User: What surface does this antibody Fv cover on its target, a helix-hairpin-helix protein from Actinomycetes?

Target sequence: MGTTGLAGPAPSRLTQRTGTDRTELPDRLGKPALRALAQAGISDLDAVAGHSRTELSALHGVGPRAIGILAELLAADGRDFRS

Starting design: VH: QVQLQQSGPGLVKPSGTLSLTCAVSGASISSYARYSWVRQSPGRGLEWIGGIYSSGRTNYSPSLKSRVTMSVDQPKNQFSLHLTSVTAADTAVYYCARGEIFFEYWGQGTLVTVSS VL: DIQLTQSPSSLSVSVGDRVTITCRASQAGYNIFAWYQQKPGKAPKLLLYAADNLQSGVPSRFSGSGSGTDFTLTISSLQPEDFATYYCQHIHGRYFFGGGTKVEIK

The two are predicted to dock like this:
Amino acid sequence: MGTTGLAGPAPSRLTQRTGTDRTELPDRLGKPALRALAQAGISDLDAVAGHSRTELSALHGVGPRAIGILAELLAADGRDFRS
Amino acid sequence: QVQLQQSGPGLVKPSGTLSLTCAVSGASISSYARYSWVRQSPGRGLEWIGGIYSSGRTNYSPSLKSRVTMSVDQPKNQFSLHLTSVTAADTAVYYCARGEIFFEYWGQGTLVTVSS
Amino acid sequence: DIQLTQSPSSLSVSVGDRVTITCRASQAGYNIFAWYQQKPGKAPKLLLYAADNLQSGVPSRFSGSGSGTDFTLTISSLQPEDFATYYCQHIHGRYFFGGGTKVEIK
């Protein structure tokens, strides 16, 4: 499980605002994964939690490293992928 | 680089409210980072108090939840801790901390003494 | 609630010694572990994240291992600047710290 808790990431350009409480996804996921997630309508951790690991892994650009980072972000928030 | 600077009084009377603020410099308060408070006392070691996101969403330690409030002031790039009804058991060094998962950035620490 | 049992609580060791510190979680699960180093009068410093990854700037003599409920921090050859207190941390929605291990000169 490879993740980094390194210095705060640069501001993301992938934020979709639909109110004041929107959560973004961190830049350390990498541009291919962020682009693939955005194309699938997944712009924050709440949306990630609405999908299974298998569904997300099937997205072109979302590889094992990106899935590992997402899994850790979910777990740190006390959550998991959709089963 | 990102720095966390704490402020607030170091002496609080029993039954009073402990209030601390953490100013973030070198970066804006991030929507995906957690902004947490951790305390450390001689007898109890490190204890996570709770955390807040820029959205205002909070997660508090169950043992402290009834007495804890946290807030974010995005225009001032600050986040704050309030702990009510304090007793001598709340005497500790209080740290603010930041990270997406792990606490990479820490404030300098504030010794808060609860004393009559 | 997750409890972390860190052992030993203290060590008396010499420069050059191999140091091993263990941390046991009361439950397995989404086990995200970190190790922190703290020197007197200073805030803790992130040392290892996700059990076995070195934080930037941390010397390679530090290593971590483990999964599930049992995690280990190893210092392969202790240096004078490594005398400090070490804390493990478990993360799952909430943050839990071990009781600490004080590594002292002897």

Reply: It covers the target's helix around E72 to D77, the loop that follows, a neighboring stretch from E24 to R28 and part of the N-terminus. Numbering is sequential along each chain, and binder residues are marked heavy-chain or light-chain. All structures and binding changes here are computed, not measured. Each design is compared with the incumbent, the best so far.

User: What happens with heavy-chain I101→V and Y105→P plus light-chain I32→R?

Reply: Computed binding goes down. The two isoleucines, in CDR-H3 and CDR-L1, originally lie against the target helix, both meeting E72, while heavy-chain Y105 only grazes target G8. The variant has no reliable placement, and no single replacement can be blamed.

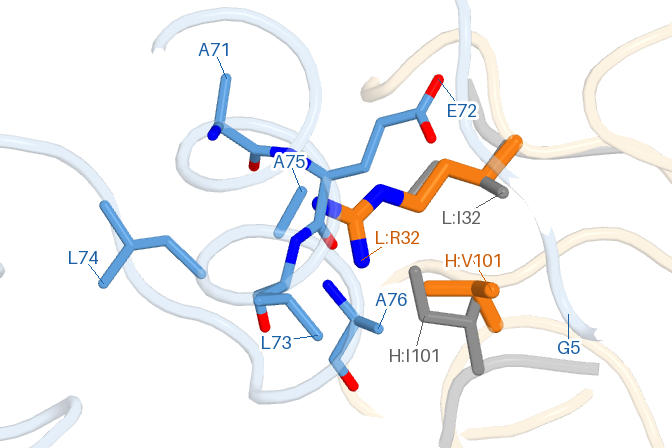
Light-chain I32→R and heavy-chain I101→V overlaid on the earlier pose near target E72 to A76, with old side chains gray, new ones orange and target residues blue. Each close-up shows one of several predicted models, with close polar atoms joined by dashes; the text goes by what most predictions agree on, which may be fewer bonds.

User: And light-chain Y30→I?

Reply: Predicted binding is essentially unchanged. This CDR-L1 position keeps its contact with target A75 but gives up a hydrogen bond to D80 as the binder moves, so that bond seems dispensable.

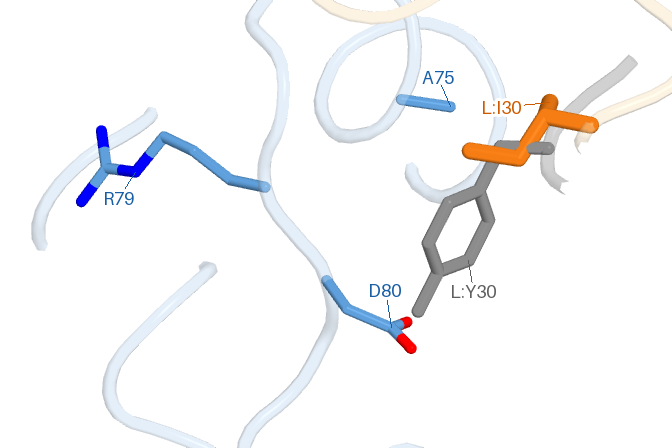
Light-chain Y30→I beside target A75, R79 and D80.

User: What about light-chain I32→P on its own?

Reply: That is a predicted loss. Isoleucine rests against target E72 and A75, whereas the proline variant cannot be placed with confidence. Proline may distort CDR-L1 or cover the helix less well.

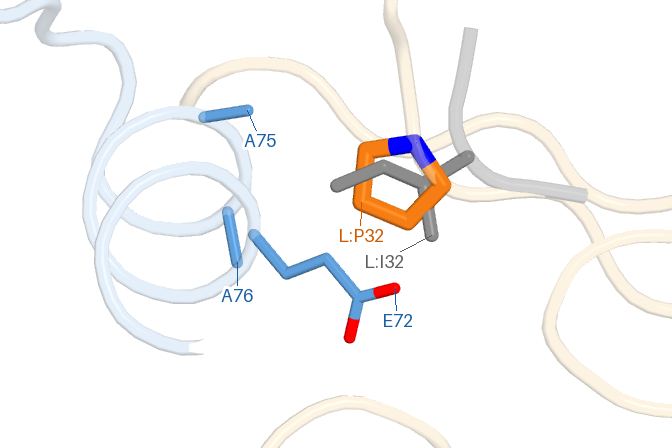
Light-chain I32→P with target E72, A75 and A76.

User: How do heavy-chain R34→D and S55→N fare with light-chain I32→F?

Reply: Predicted binding is weaker, and the binding geometry becomes uncertain. Heavy-chain R34, in CDR-H1, originally forms a salt bridge with target D77, which aspartate could repel. But light-chain I32 also touches the helix, and heavy-chain S55, though free of lasting contacts, changes too, so the cause is unresolved.

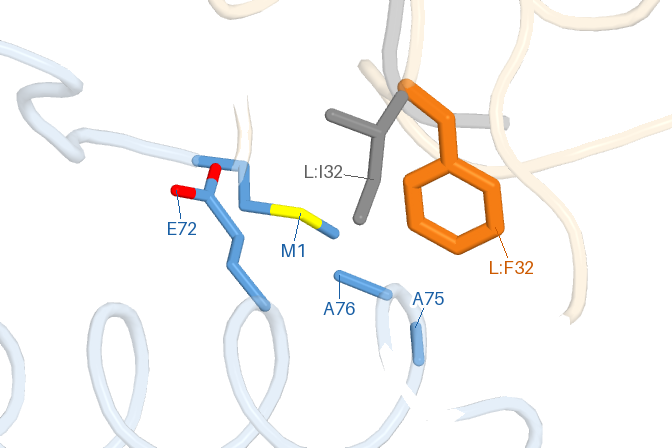
Light-chain I32→F overlaid on the earlier pose near target E72, A75 and A76.

User: What does heavy-chain Y32→E do?

Reply: Computed binding goes down. This CDR-H1 tyrosine covers target E24, L25 and P26 and hydrogen-bonds to the backbone of P9 and A10. No dependable arrangement emerges with glutamate, which plausibly suffers from losing the ring and bringing negative charge near E24.

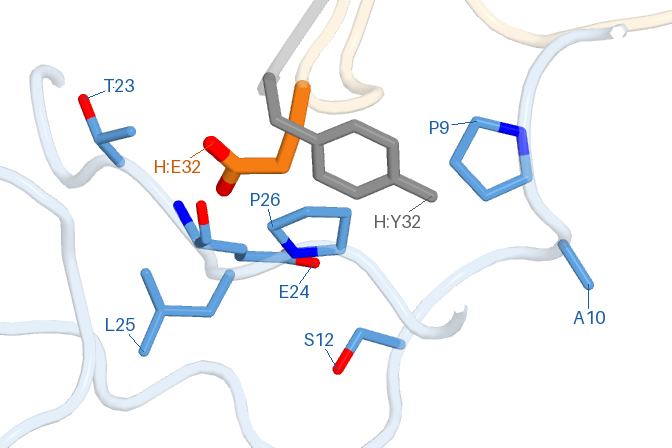
Heavy-chain Y32→E overlaid on the earlier pose near target P9, A10 and E24 to P26.

User: And heavy-chain Y53→L?

Reply: It gives a predicted gain and becomes the incumbent. The CDR-H2 tyrosine's hydrogen bond to target D77 disappears, and leucine makes no lasting contact. However, the binder resettles: heavy-chain Y32 reaches target L73, and heavy-chain R57 forms a salt bridge with D46. The smaller side chain may help by allowing that adjustment.

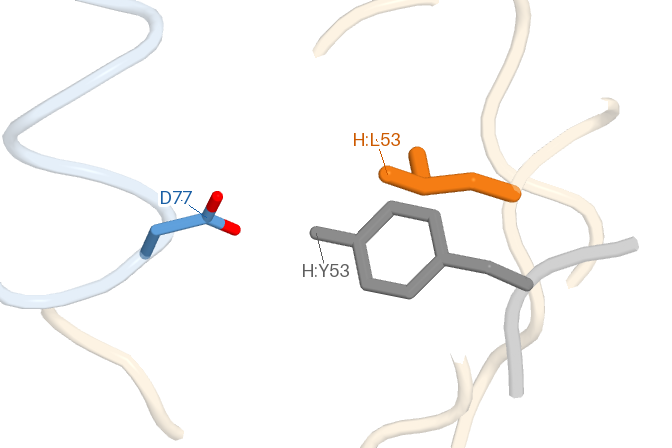
Heavy-chain Y53→L near target D77.

User: What about heavy-chain Y32→F?

Reply: Predicted binding is stronger, so this replacement is carried forward. Phenylalanine covers the same target residues, E24, L25, P26 and L73, while a change in seating brings heavy-chain R57 against R79. This largely nonpolar patch seems to suit a ring without a hydroxyl.

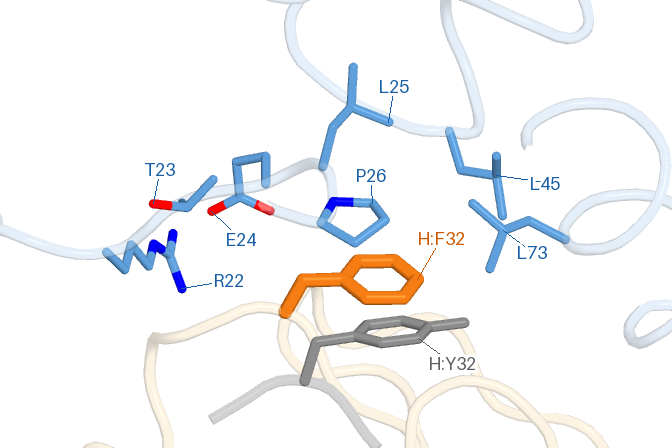
Heavy-chain Y32→F among target E24, L25, P26 and L73.

User: How about heavy-chain S31→D and S55→D with light-chain H92→A?

Reply: Together they bring a predicted loss. All three positions touch the target only lightly, before and after. Yet heavy-chain F32 slides off target E24 and L25 toward T20 and R22, and heavy-chain R57 leaves R79. Adding negative charge near E24 may be responsible, though no replacement is isolated.

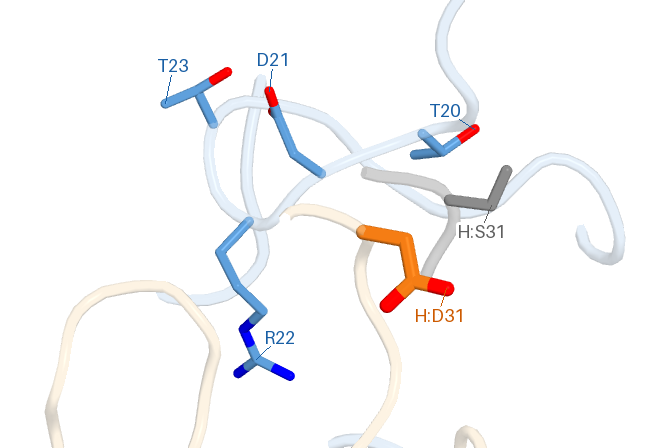
Heavy-chain S31→D near target T20 to T23.

User: What does heavy-chain N59→R change?

Reply: Computed binding holds level. In CDR-H2, asparagine just brushes target A76 and D77, while arginine hydrogen-bonds to the D77 backbone. Heavy-chain R57 loses its contact with target R79, perhaps offsetting that. The replacement is not kept.

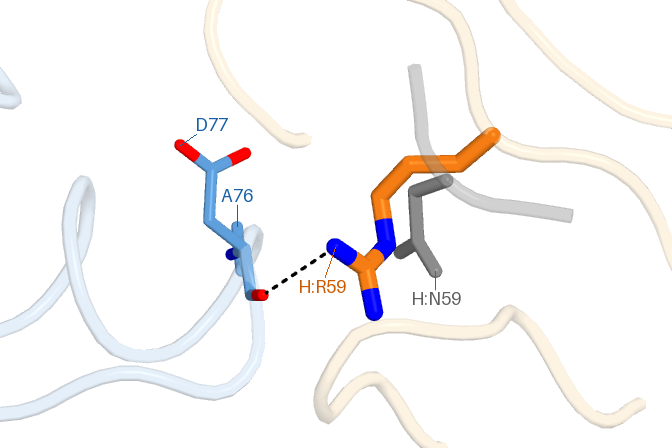
Heavy-chain N59→R beside target A76 and D77.

User: And heavy-chain L53→R?

Reply: The predicted loss is large. Leucine only skims target L45 and D77. Arginine forms a salt bridge with D77, but the binder adopts a different orientation. As with tyrosine, a larger side chain bonding to D77 from here seems to cost more in overall fit than it returns.

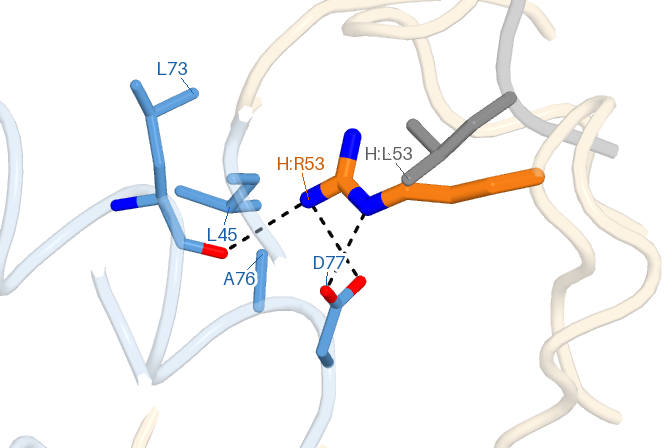
Heavy-chain L53→R with target L45, L73, A76 and D77.

User: What about light-chain I32→L?

Reply: Computed binding goes up, making this the incumbent. Isoleucine by now rests only against target A75, whereas leucine meets E72, A75 and A76. Branching farther from the backbone probably lets it spread across the helix's small alanines.

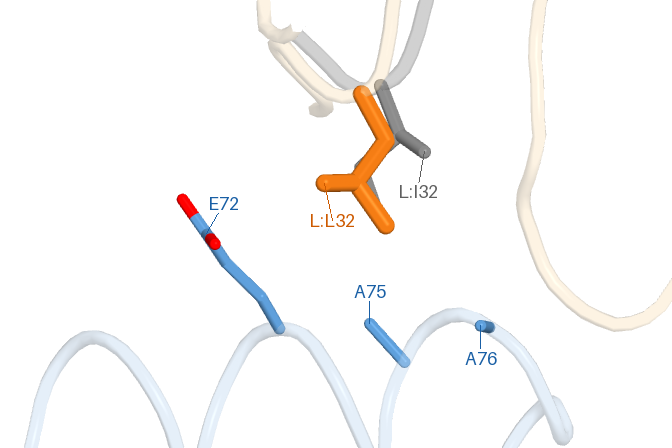
Light-chain I32→L against target E72, A75 and A76.

User: How does heavy-chain R34→E fare?

Reply: Predicted binding is much weaker. Arginine pairs with target D77 and hydrogen-bonds to the L73 backbone. Glutamate does neither and probably repels D77. The binder also moves, breaking the backbone hydrogen bond between light-chain G93 and target A75.

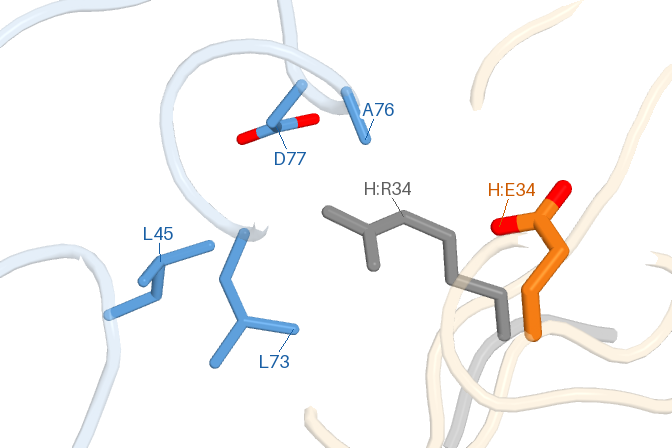
Heavy-chain R34→E near target L73 and D77.

User: And light-chain H92→N?

Reply: There is no clear predicted change. This CDR-L3 position goes from resting against target A75 to grazing it, and light-chain G93 loses its backbone bond to A76 as the binder adjusts. The contacts don't explain why this costs so little. The incumbent stays.

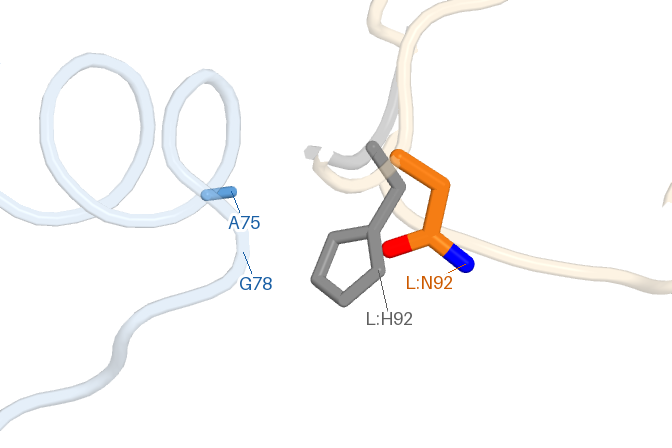
Light-chain H92→N beside target A75 and G78.

User: What about light-chain Y30→S?

Reply: Computed binding stays about the same. Neither side chain engages the target consistently in this background, which fits the earlier tolerance of isoleucine.

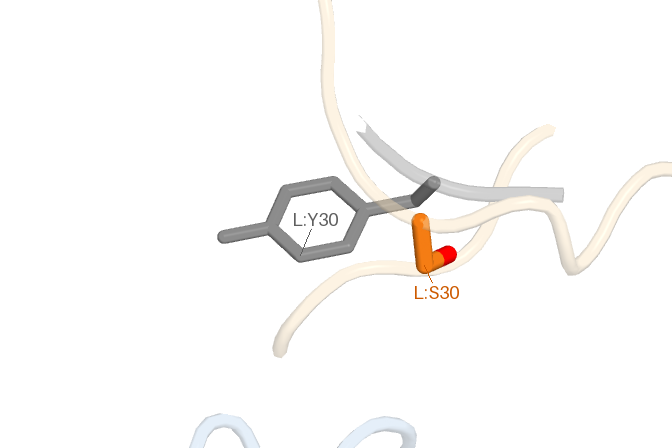
Light-chain Y30→S, with the old binder overlaid on the new pose and no target residue close enough to draw.

User: Does heavy-chain S30→H matter?

Reply: Predicted binding hardly moves. Serine and histidine alike only brush target T23, suggesting that this CDR-H1 position is peripheral.

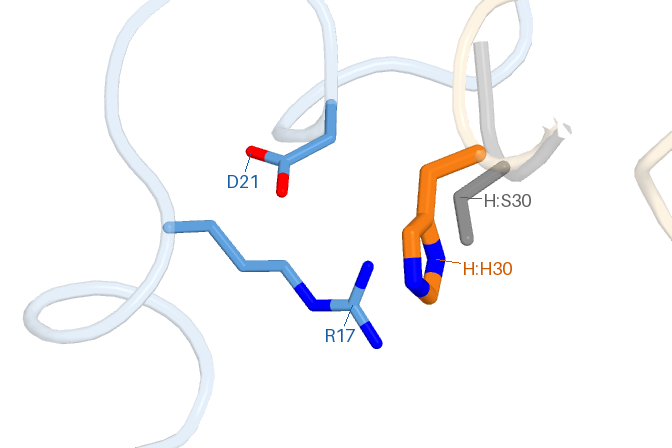
Heavy-chain S30→H near target R17 and D21.

User: What happens with heavy-chain Y35→N and N59→R plus light-chain H92→N?

Reply: The combination is a predicted gain and becomes the incumbent. Heavy-chain R59 lies against target D77 and bonds to its backbone, light-chain N92 touches only lightly, and heavy-chain position 35 makes no lasting contact before or after. As the binder resettles, heavy-chain L53 meets target E24 and heavy-chain S55 hydrogen-bonds to it, while light-chain G93 loses its bond to A75.

Heavy-chain N59→R and light-chain H92→N are each neutral alone, so heavy-chain Y35→N may act indirectly. It is never tested separately, though, and the credit belongs to the set.

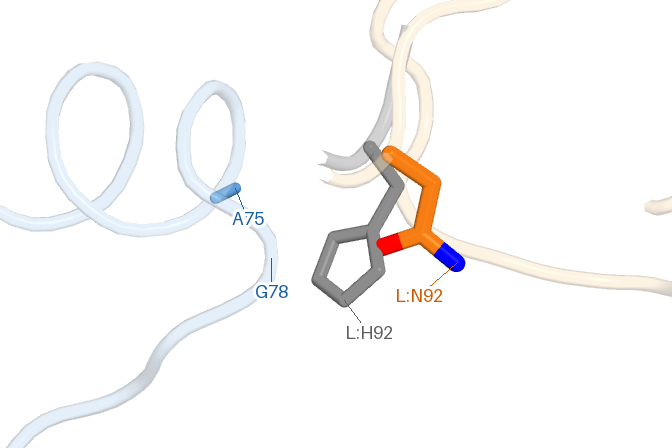
Light-chain H92→N near target A75 and G78, with the old binder overlaid on the new pose.

User: And heavy-chain S55→R?

Reply: Computed binding is about level, so serine stays. Arginine keeps this CDR-H2 position's backbone bond to target E24, but trades serine's side-chain hydrogen bond for packing against E24 and a bond to the R22 backbone. The exchange appears even.

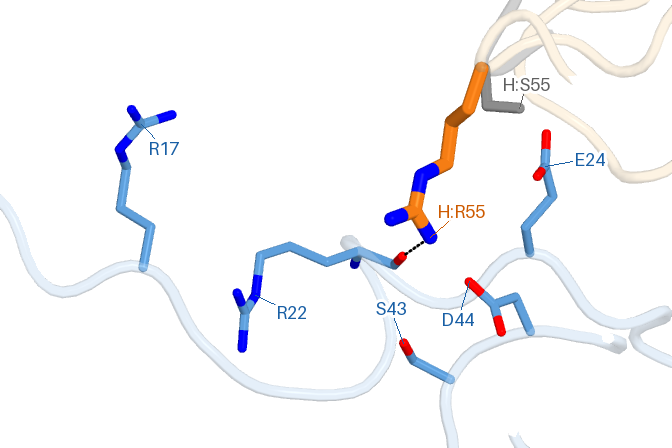
Heavy-chain S55→R near target R22 and E24.

User: What about heavy-chain R34→S?

Reply: Predicted binding is weaker. Serine loses arginine's links to target D77 and L73, and heavy-chain L53 and S55 come away from E24. Heavy-chain R57 picks up a salt bridge with D77, apparently without making up the difference. Since a neutral residue also loses, arginine likely contributes through its own bonds.

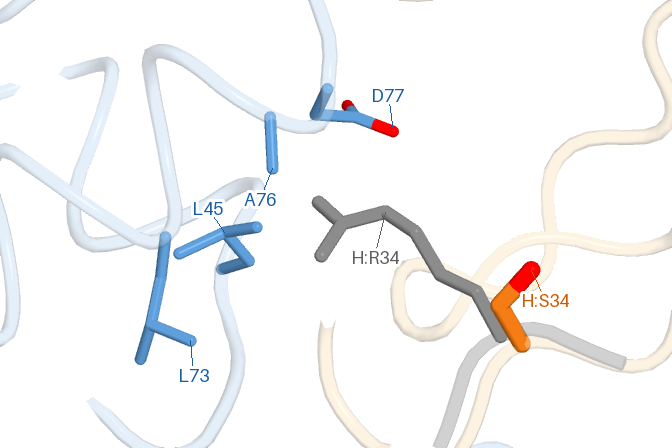
Heavy-chain R34→S near target L73 and D77.

User: Which design is best overall?

Reply: It carries heavy-chain Y32→F, Y35→N, Y53→L and N59→R with light-chain I32→L and H92→N. Its predicted binding is far stronger than the starting design's, and its interface is modelled with confidence.

Its sequence: VH: QVQLQQSGPGLVKPSGTLSLTCAVSGASISSFARNSWVRQSPGRGLEWIGGILSSGRTRYSPSLKSRVTMSVDQPKNQFSLHLTSVTAADTAVYYCARGEIFFEYWGQGTLVTVSS VL: DIQLTQSPSSLSVSVGDRVTITCRASQAGYNLFAWYQQKPGKAPKLLLYAADNLQSGVPSRFSGSGSGTDFTLTISSLQPEDFATYYCQHINGRYFFGGGTKVEIK

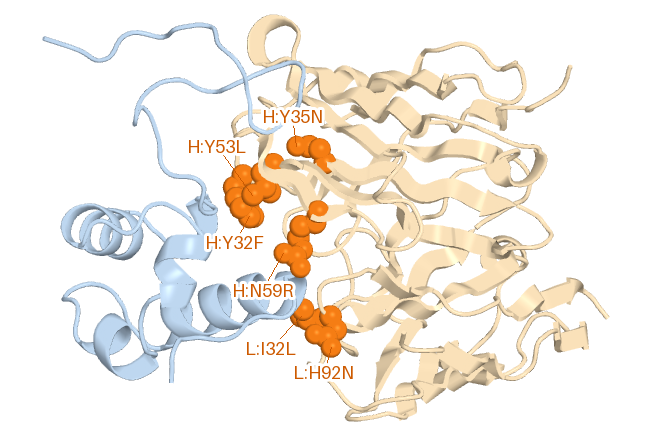
The whole final complex, with the target pale blue, the binder pale orange and side chains that differ from the start as orange spheres.

User: What does this target want from a binder?

Reply: The predictions favor nonpolar cover flanked by well-placed charges. Heavy-chain position 32 suits a plain aromatic ring over target E24 to P26 and L73. The helix around target A75 and A76 suits aliphatic side chains: leucine at light-chain 32, alongside heavy-chain I101 and light-chain I91, neither of which is varied alone.

Among the charges, the best supported is heavy-chain R34, which holds target D77 and the L73 backbone. The final model also pairs heavy-chain R57 with target D46 and heavy-chain E100 with R28, though neither is tested directly. Heavy-chain R59 adds a bond to the target's D77 backbone, and heavy-chain S54 and S55 bond to E24. Position 30 in either chain tolerates the replacements tried.

The predictions argue against glutamate at heavy-chain 32, giving up arginine at heavy-chain 34, and proline at light-chain 32. At heavy-chain 53 they prefer leucine to tyrosine or arginine, even though both larger residues bond to target D77, so a new bond is worth judging by how the whole binder then sits.